Shaping a nanobody against a DUF6504 protein

The target was a DUF6504 domain-containing protein from Micrococcaceae, possibly just one domain of the full protein. Its site spanned several strands and neighbouring loops, mixing hydrophobic patches with positively charged side chains.

Target sequence: MSVDPSAHPAAATVWTTPAGAPERLVWCGRRFVVVAKPIAWMDRTSWWESPVRVAAGQAAQVVERPMWQVTAKALDNAELLIFDLAVSSGDQWPITAVYD

Starting nanobody (117 residues): QVQLAESGGGLVQPGGSLRLSCSASGGSSDFPLMGWYRQAPGKQRELVASIDDMDGVDTNYADSVKGRFTISRDNVEKRVYLEMNNLKPEDTAVYYCNALDNYDDYWGQGTQVTVSS

The predicted pose of the binder on its target:
């Protein structure tokens, strides 16, 4: 049995406020603006879910990953989508979920 | 708090022209995205035109209005305009001004445009 994951790019180009919250993004060549206050949380991933091995007994066995959920409006047609974004050091942020 | 005020709607014959204006007041941002939407009876609200200045000036138009409608803005006065030419009965709707300020998407109360003989 297979589950069909998203056929779209798994990352967006994200611009943030000075405080680090997403304010606009580009995904699939489409420009979006965030139209509601983003929701932040920390995603915790156990070591067995990480592709990178970590030393036994280290705090890194629990990986904390900053996340944002944003409601965004497409500039081309005003479509509203909800994105779950993982914070990245660059401008390419992984998308973990998209809701319409 | 942000307040939007539309003006310029009315009754016009097919082929005529109208110019809508919207003033934005309040808020602390420069309104990086402003636009016009419309809603006809029994239909969903649809984007007519938008204008943003996030990476230089960029505009978007619904396919049904391209070449007939022009959006523009005055950043000093914080106004957005919609010049509507060659109006058709299908353009009859309530037109709403829209502005984005600091994650909040604000709406005016609407102005009626009626295109009829």
């Amino acid at each position: 049995m297979s589950v069909d994951p998203s056929a779209h790019p798994a990352a967006a180009t994200v611009w943030t406020t000075p405080a680090g919250a997403p304010e606009r993004l580009v995904w699939c060549g489409r420009r979006f603006v965030v139209v509601a206050k983003p929701i932040a949380w920390m995603d915790r991933t156990s070591w067995w879910e990480s592709p990178v091995r970590v030393a036994a007994g280290q705090a890194a066995q629990v990986v904390e990953r900053p996340m944002w959920q944003v409601t965004a409006k497409a500039l081309d047609n005003a479509e509203l989508l909800i994105f779950d974004l993982a914070v990245s050091s660059g401008d390419q942020w992984p998308i973990t979920a998209v809701y319409d | 708090q942000v307040q939007l005020a539309e003006s310029g709607g009315g009754l016009v014959q097919p082929g005529g022209s109208l110019r809508l204006s919207c003033s934005a007041s309040g808020g602390s941002s420069d309104f990086p995205l402003m636009g016009w939407y419309r809603q006809a009876p029994g239909k969903q609200r649809e984007l007519v035109a938008s204008i943003d200045d996030m990476d230089g000036v960029d505009t978007n138009y619904a396919d049904s209005v391209k070449g007939r409608f022009t959006i523009s803005r005055d950043n000093v006065e914080k106004r957005v305009y919609l010049e509507m030419n060659n109006l058709k009965p299908e353009d009859t709707a309530v037109y709403y001004c829209n502005a984005l300020d600091n994650y909040d998407d604000y709406w005016g109360q609407g102005t009626q445009v009626t295109v009829s003989s």

Numbering ran sequentially along each chain and followed no antibody scheme. Nothing was measured: all structures and outcomes here came from a structure prediction model.

In the starting complex, the binder's CDR3 laid Y103 against target P22, E23, V34 and A36 to P38, set L100 on target V33 and V35, and paired D105 with target K73. In CDR2, D52 and D58 formed salt bridges with target R31, and D55 with target R24. Binder L33, M54 and framework residues Y37, L47 and N60 gathered around the target's K73 to A78 stretch. Each step made replacements in the binder and was compared with the parent sequence, meaning the best design up to that point.

Step 1 was Y103L/D105M. The variant's predicted affinity sank far below that of the parent sequence, and the model could not place it reliably. Leucine lacked the ring and the hydroxyl that Y103 had set against the target, and methionine had no charge to offer target K73. Either loss could have been responsible.

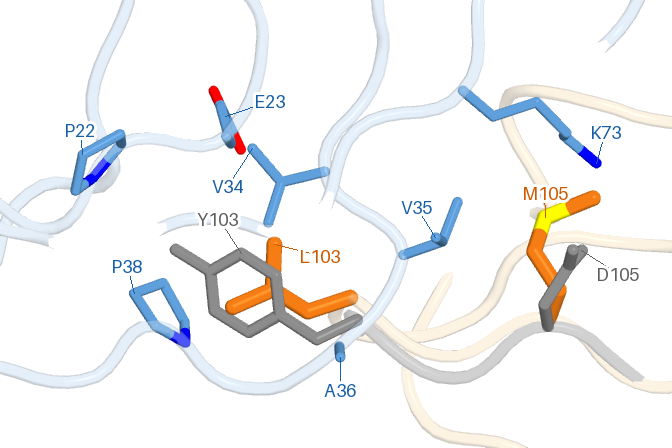
Y103L/D105M laid onto the parent pose near target P22, V34, A36 and K73, with old side chains gray, new ones orange and target residues blue. Here and below, any dashes link polar atoms that lie close in one sampled model; the description keeps to bonds found in a majority of the models.

Step 2 tried D105V alone. The binder bearing it was predicted to underperform the parent sequence badly, with no dependable binding mode. Valine could not form the salt bridge to target K73, which suggested that this charge pair helped anchor CDR3.

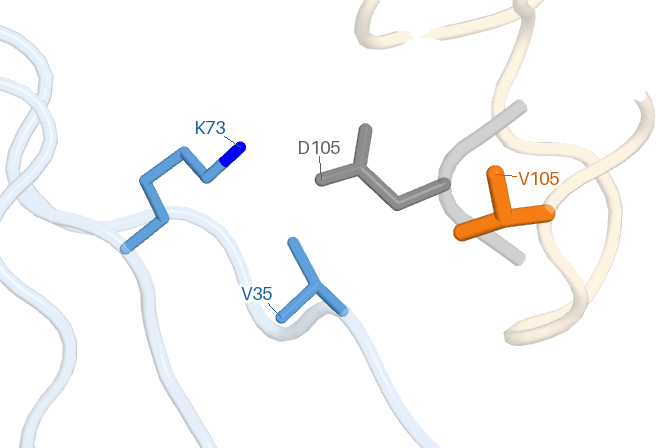
D105V beside target V35 and K73.

Step 3 was D52W/M54K/Y103T/D104I. Relative to the parent sequence, this made a far poorer predicted binder, again without a trustworthy pose. It removed an acid paired with target R31, put a lysine where M54 had rested against target R24, V33 and L75, and took away the ring at 103. D104 had only grazed target V35. No single replacement could be blamed.

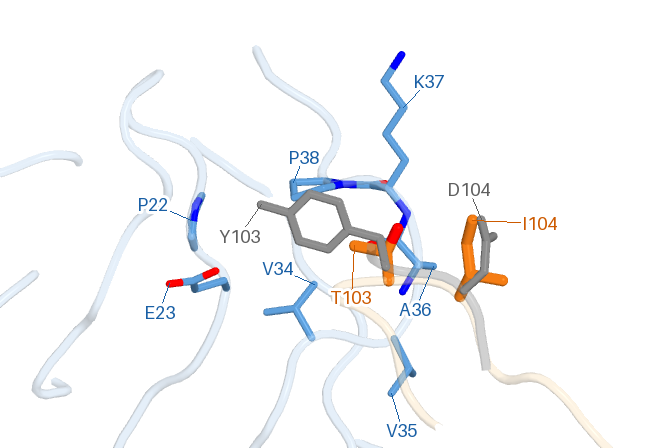
Y103T/D104I laid onto the parent pose near target P22, E23 and V34 to P38.

Step 4 was Y103F/D105R. Modelled affinity fell far below that of the parent sequence, and the placement was uncertain. Phenylalanine kept a ring at 103, but arginine put a positive charge where an acid had met target K73, plausibly turning attraction into repulsion.

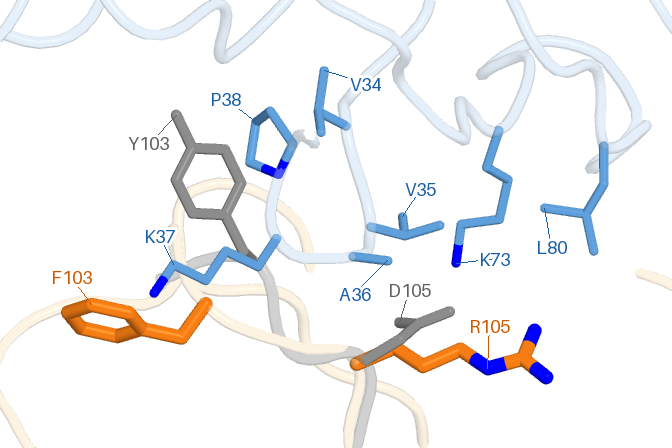
Y103F/D105R laid onto the parent pose near target V34 to P38 and K73.

Step 5 took Y103F by itself. This binder was predicted to outperform the parent sequence and took its place. The ring still lay on target E23, V34, A36, K37 and P38, although the hydrogen bonds to the backbones of target P22 and A36 disappeared. Binder Y37 also moved its hydrogen bond from target K73 to the backbone of L75. The patch apparently valued the ring more than the hydroxyl, and the result pointed to D105R as the trouble in step 4.

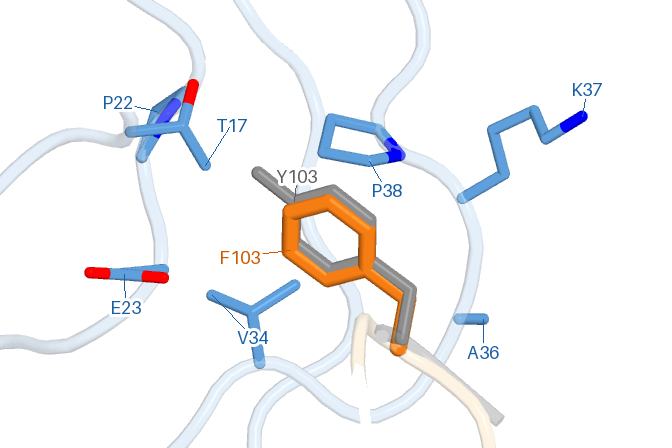
Y103F among target T17, P22, E23, V34 and A36 to P38.

Step 6 was P32L/M54W. Relative to the new parent sequence, it gave a much poorer binder in the prediction. Binder L32 reached target E23, where proline had made no lasting contact. W54 spread over target W15, R24, V26, R31 and L75, whereas M54 in this parent had rested only on R24. Binder Y37 swung back from target L75 to K73. The added contacts did not explain the drop.

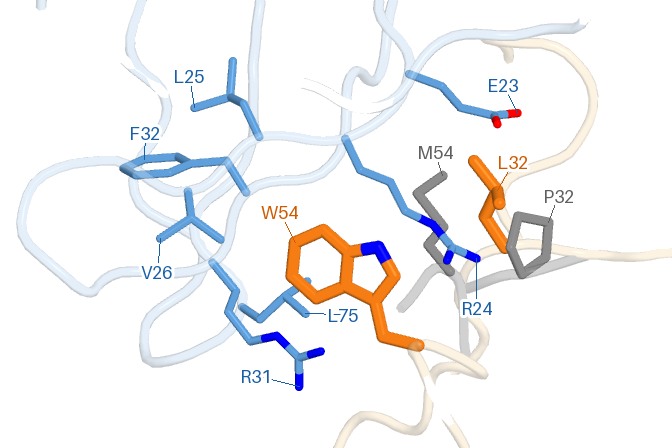
P32L/M54W near target E23 to V26, R31 and L75, with the old binder laid onto the new pose.

Step 7 was L33V, in CDR1. Predicted affinity dropped far below that of the parent sequence, and no convincing complex emerged. Binder L33 had leaned on the target's V33, and with these neighbours the shorter side chain may have left a gap.

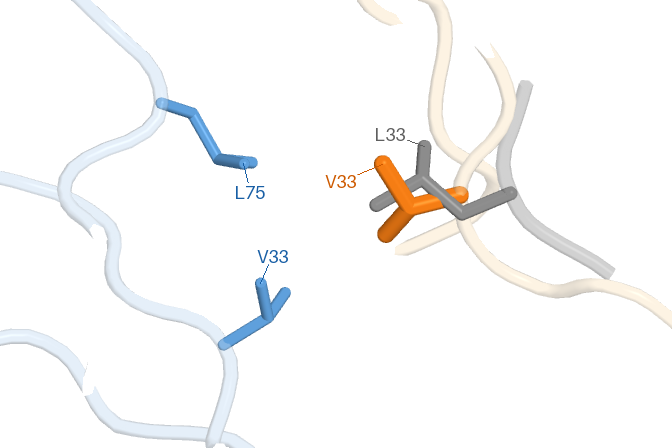
Binder L33V beside target V33 and L75.

Step 8 was M54V/F103Y/D104S/D105Y. The binder bearing these was computed to perform far worse than the parent sequence, and its pose shifted. V54 only brushed target R24, Y103 regained its bond to the target P22 backbone, and S104 stayed off the target. Y105 hydrogen-bonded to target K73 in place of the salt bridge. A neutral partner for that lysine may have been inadequate, though the other replacements clouded the issue.

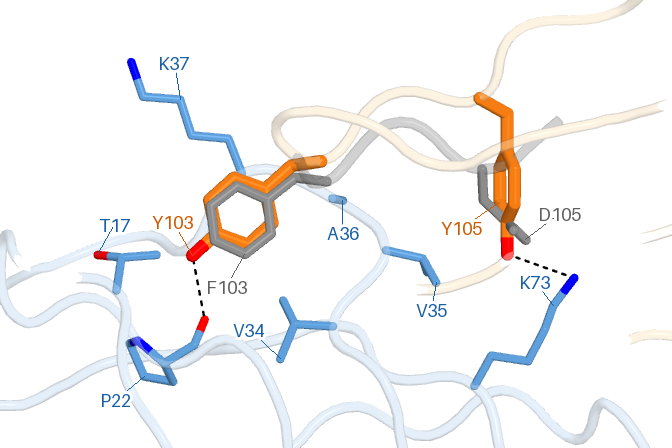
F103Y/D105Y near target T17, P22, V34 to K37 and K73.

Step 9 was D52T/M54W/D58T/F103Y. Relative to the parent sequence, the predicted binder was far poorer and had no well-defined pose. In this parent, D52 had paired with target R24 and D58 had lightly touched target R31. Stripping both acids from a loop facing arginines was a plausible cost, on top of giving up F103.

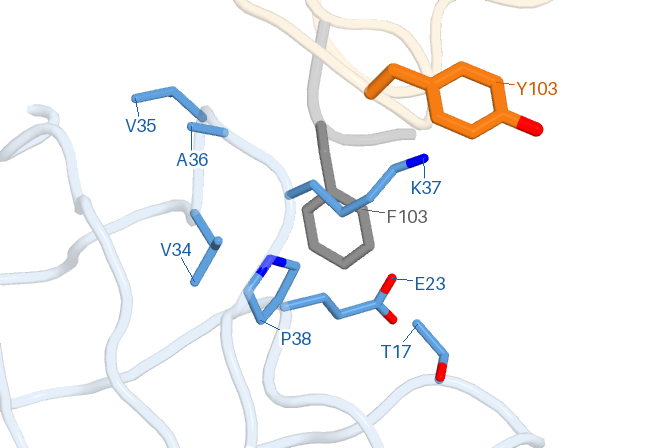
F103Y laid onto the parent pose near target T17, E23 and V34 to P38.

Step 10 isolated M54W. Its predicted affinity fell below that of the parent sequence, though less steeply than in step 6. The tryptophan covered target W15, R24, L25, V26, R31, F32, V33 and L75, while binder Y37 lost its hold on target L75 and N77. A broad ring suited that largely hydrophobic patch, but the rest of this binder may have fitted less well around it.

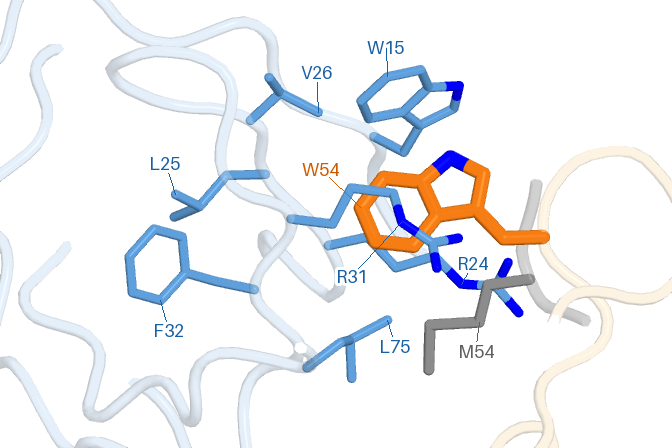
M54W near target W15, R24 to V26, R31, F32 and L75, with the old binder laid onto the new pose.

Step 11 was D52K. The binder bearing it was predicted to underperform the parent sequence by a wide margin, and it docked differently. The salt bridge to target R24 was gone, and the lysine instead paired with target E23 and lay on target V33 and V34. The target's arginines had probably repelled it from the original spot.

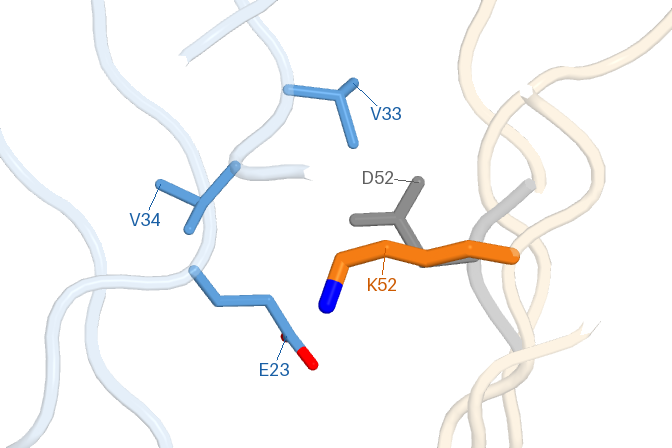
D52K near target E23, V33 and V34, with the old binder laid onto the new pose.

Step 12 was D104N. Relative to the parent sequence, it made a far poorer predicted binder that the model could not position with confidence. D104 had no persistent contact with the target, so the contacts offered no explanation. The acid may have supported the shape of CDR3 or the binder's overall negative charge.

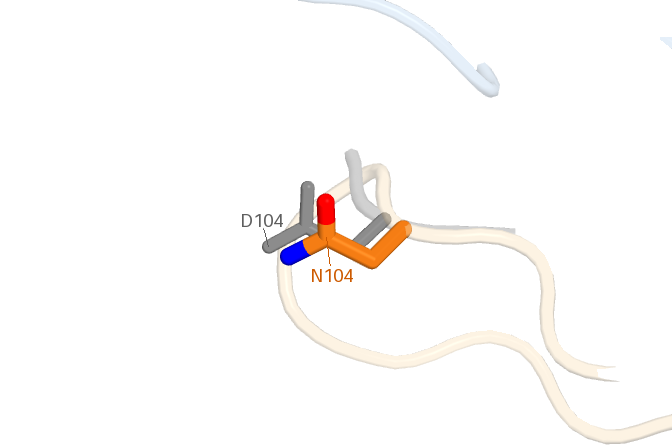
D104N, with no target residue close enough to be drawn.

Step 13 was M54W/D58N/F103Y/D105E. Predicted affinity stayed about level with the parent sequence, which was kept. W54 covered the same patch as in step 10, N58 skimmed target R31, and Y103 recovered its bonds to the target backbone. E105 preserved the salt bridge with target K73. Since M54W and tyrosine at 103 had each fared worse separately, D58N, D105E or the combination apparently compensated.

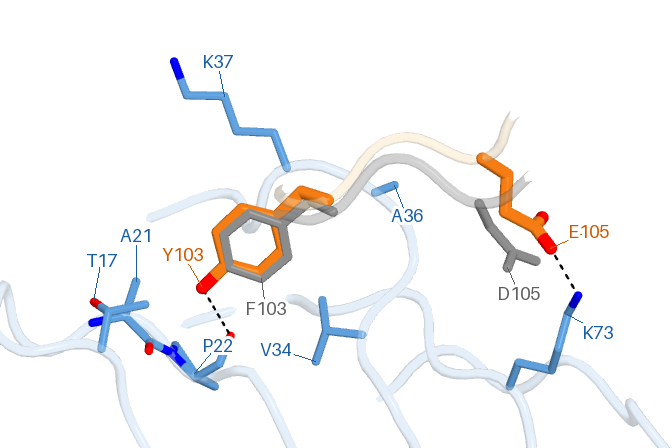
F103Y/D105E near target T17, P22, V34, A36, K37 and K73.

Step 14 was P32L/L33V/M54W/D105E. This binder was predicted to outperform the parent sequence and became the new parent. W54 again covered its broad patch, binder L32 now met target R24 and V33, and binder V33 sat on target L75. E105 held target K73, and binder Y37 returned to that lysine too. Both P32L/M54W and L33V had done badly before, so context mattered. The smaller valine may have made room for its bulkier neighbours, or the longer glutamate may have reached K73 more comfortably, but no variant separated these ideas.

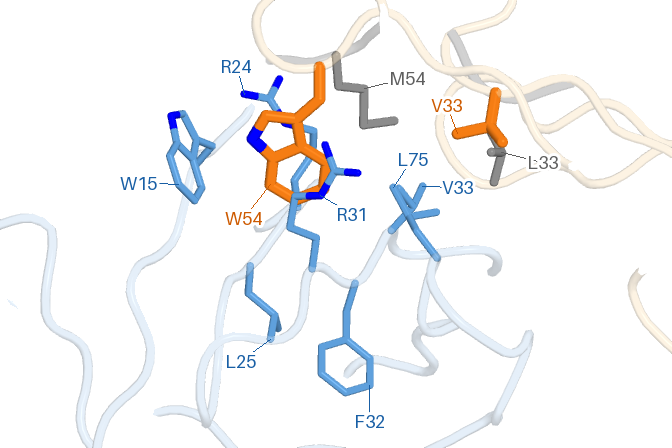
L33V/M54W near target W15, R24, R31, V33 and L75, with the old binder laid onto the new pose.

Step 15 was S50N/D58N. Relative to the parent sequence, the pair made a better predicted binder, and both were carried forward. S50 had hardly reached target L75, whereas N50 hydrogen-bonded to its backbone. N58 traded a salt bridge with target R31 for a hydrogen bond, while binder D55 supplied an acid for that arginine. The new backbone bond was a plausible source of the gain, but neither replacement was tested alone.

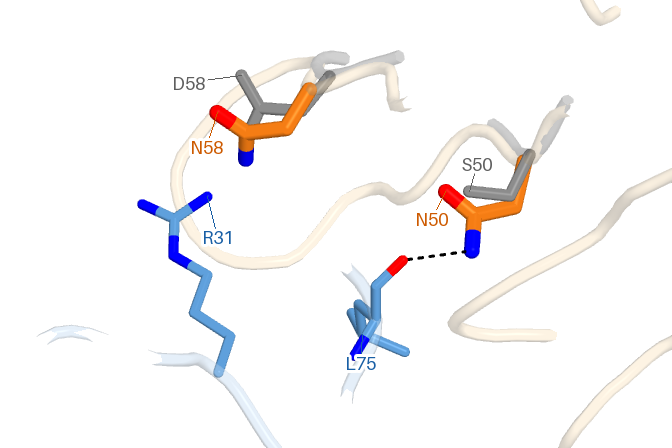
S50N/D58N beside target R31 and L75.

Step 16 was L32H/N50S/D52A/F103S. Computed affinity sank far below that of the parent sequence, with no reliable pose. L32 had been only lightly engaged, but the other replacements removed the amide bonded to target L75, the acid resting beside it and the CDR3 ring. Their individual costs could not be separated.

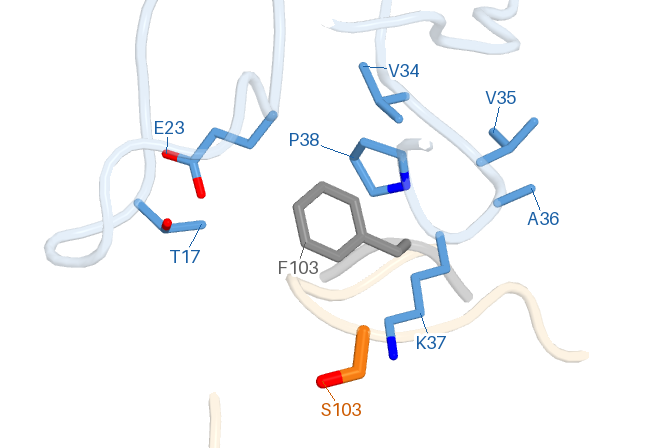
F103S laid onto the parent pose near target T17, E23 and V34 to P38.

Step 17 was N50Q. The binder bearing it was predicted to do much worse than the parent sequence. Glutamine lost the hydrogen bond to the target L75 backbone and made only glancing contact. Target R31 also exchanged binder D55 and N58 for D52. The amide was the same but one carbon farther out, so the bond probably depended on exact reach.

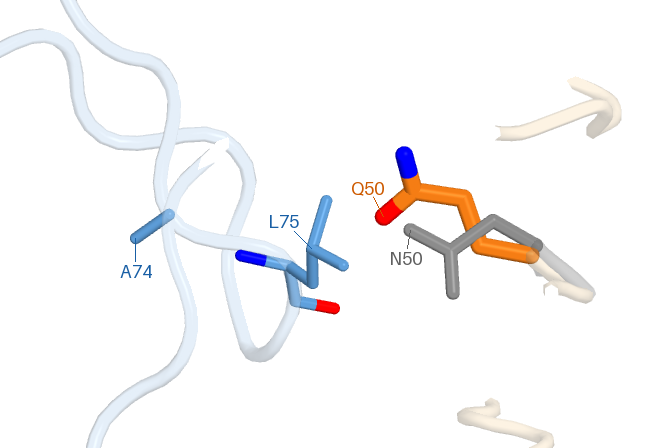
N50Q beside target A74 and L75.

Step 18 was D55G. Relative to the parent sequence, it gave a roughly equivalent predicted binder and was not kept. Glycine gave up the salt bridge with target R31, but binder D52 formed one instead, which probably covered the loss.

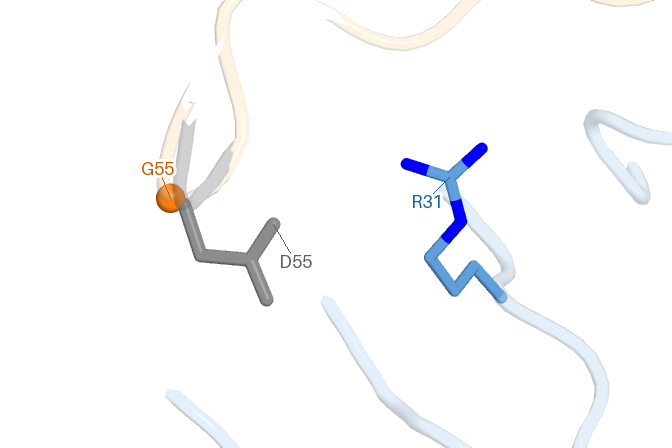
D55G beside target R31.

The best design overall came from step 15 and carried P32L/L33V/S50N/M54W/D58N/Y103F/D105E. It was predicted to bind far better than the starting nanobody, with a confidently modelled interface.

Final sequence: QVQLAESGGGLVQPGGSLRLSCSASGGSSDFLVMGWYRQAPGKQRELVANIDDWDGVNTNYADSVKGRFTISRDNVEKRVYLEMNNLKPEDTAVYYCNALDNFDEYWGQGTQVTVSS

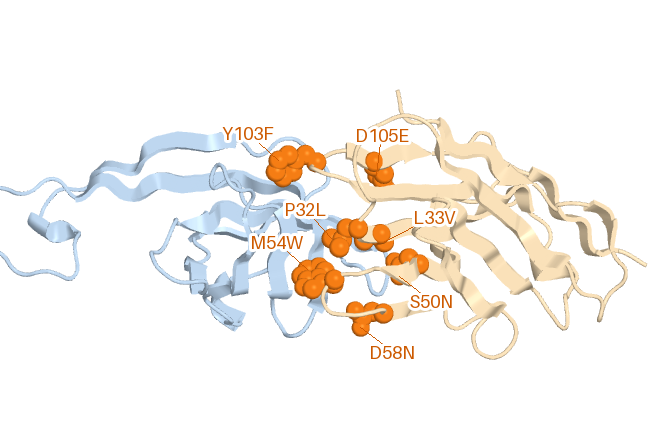
The whole final complex, with the target pale blue, the binder pale orange and side chains that differ from the start as orange spheres.

In CDR3, the predictions favored phenylalanine at binder position 103, lying across target P22, E23, V34 and A36 to P38, and an acid at 105 for target K73. They also favored keeping D104, despite its lack of direct contact. In CDR2, they favored N50 for the target L75 backbone and tryptophan at 54 over the patch around target W15, V26 and V33, though the tryptophan paid off only together with binder L32, V33 and E105. Target R31 was served by a nearby acid and binder N58, with D55 dispensable while D52 remained. Binder Y37, L47, N60 and L100 stayed at the interface but were never varied.

The predictions argued against positive charge at binder 52 or 105, a neutral residue at 104 or 105, and the longer amide at 50. Every variant that lost D52 or the ring at 103 also fared badly, although most carried other replacements as well.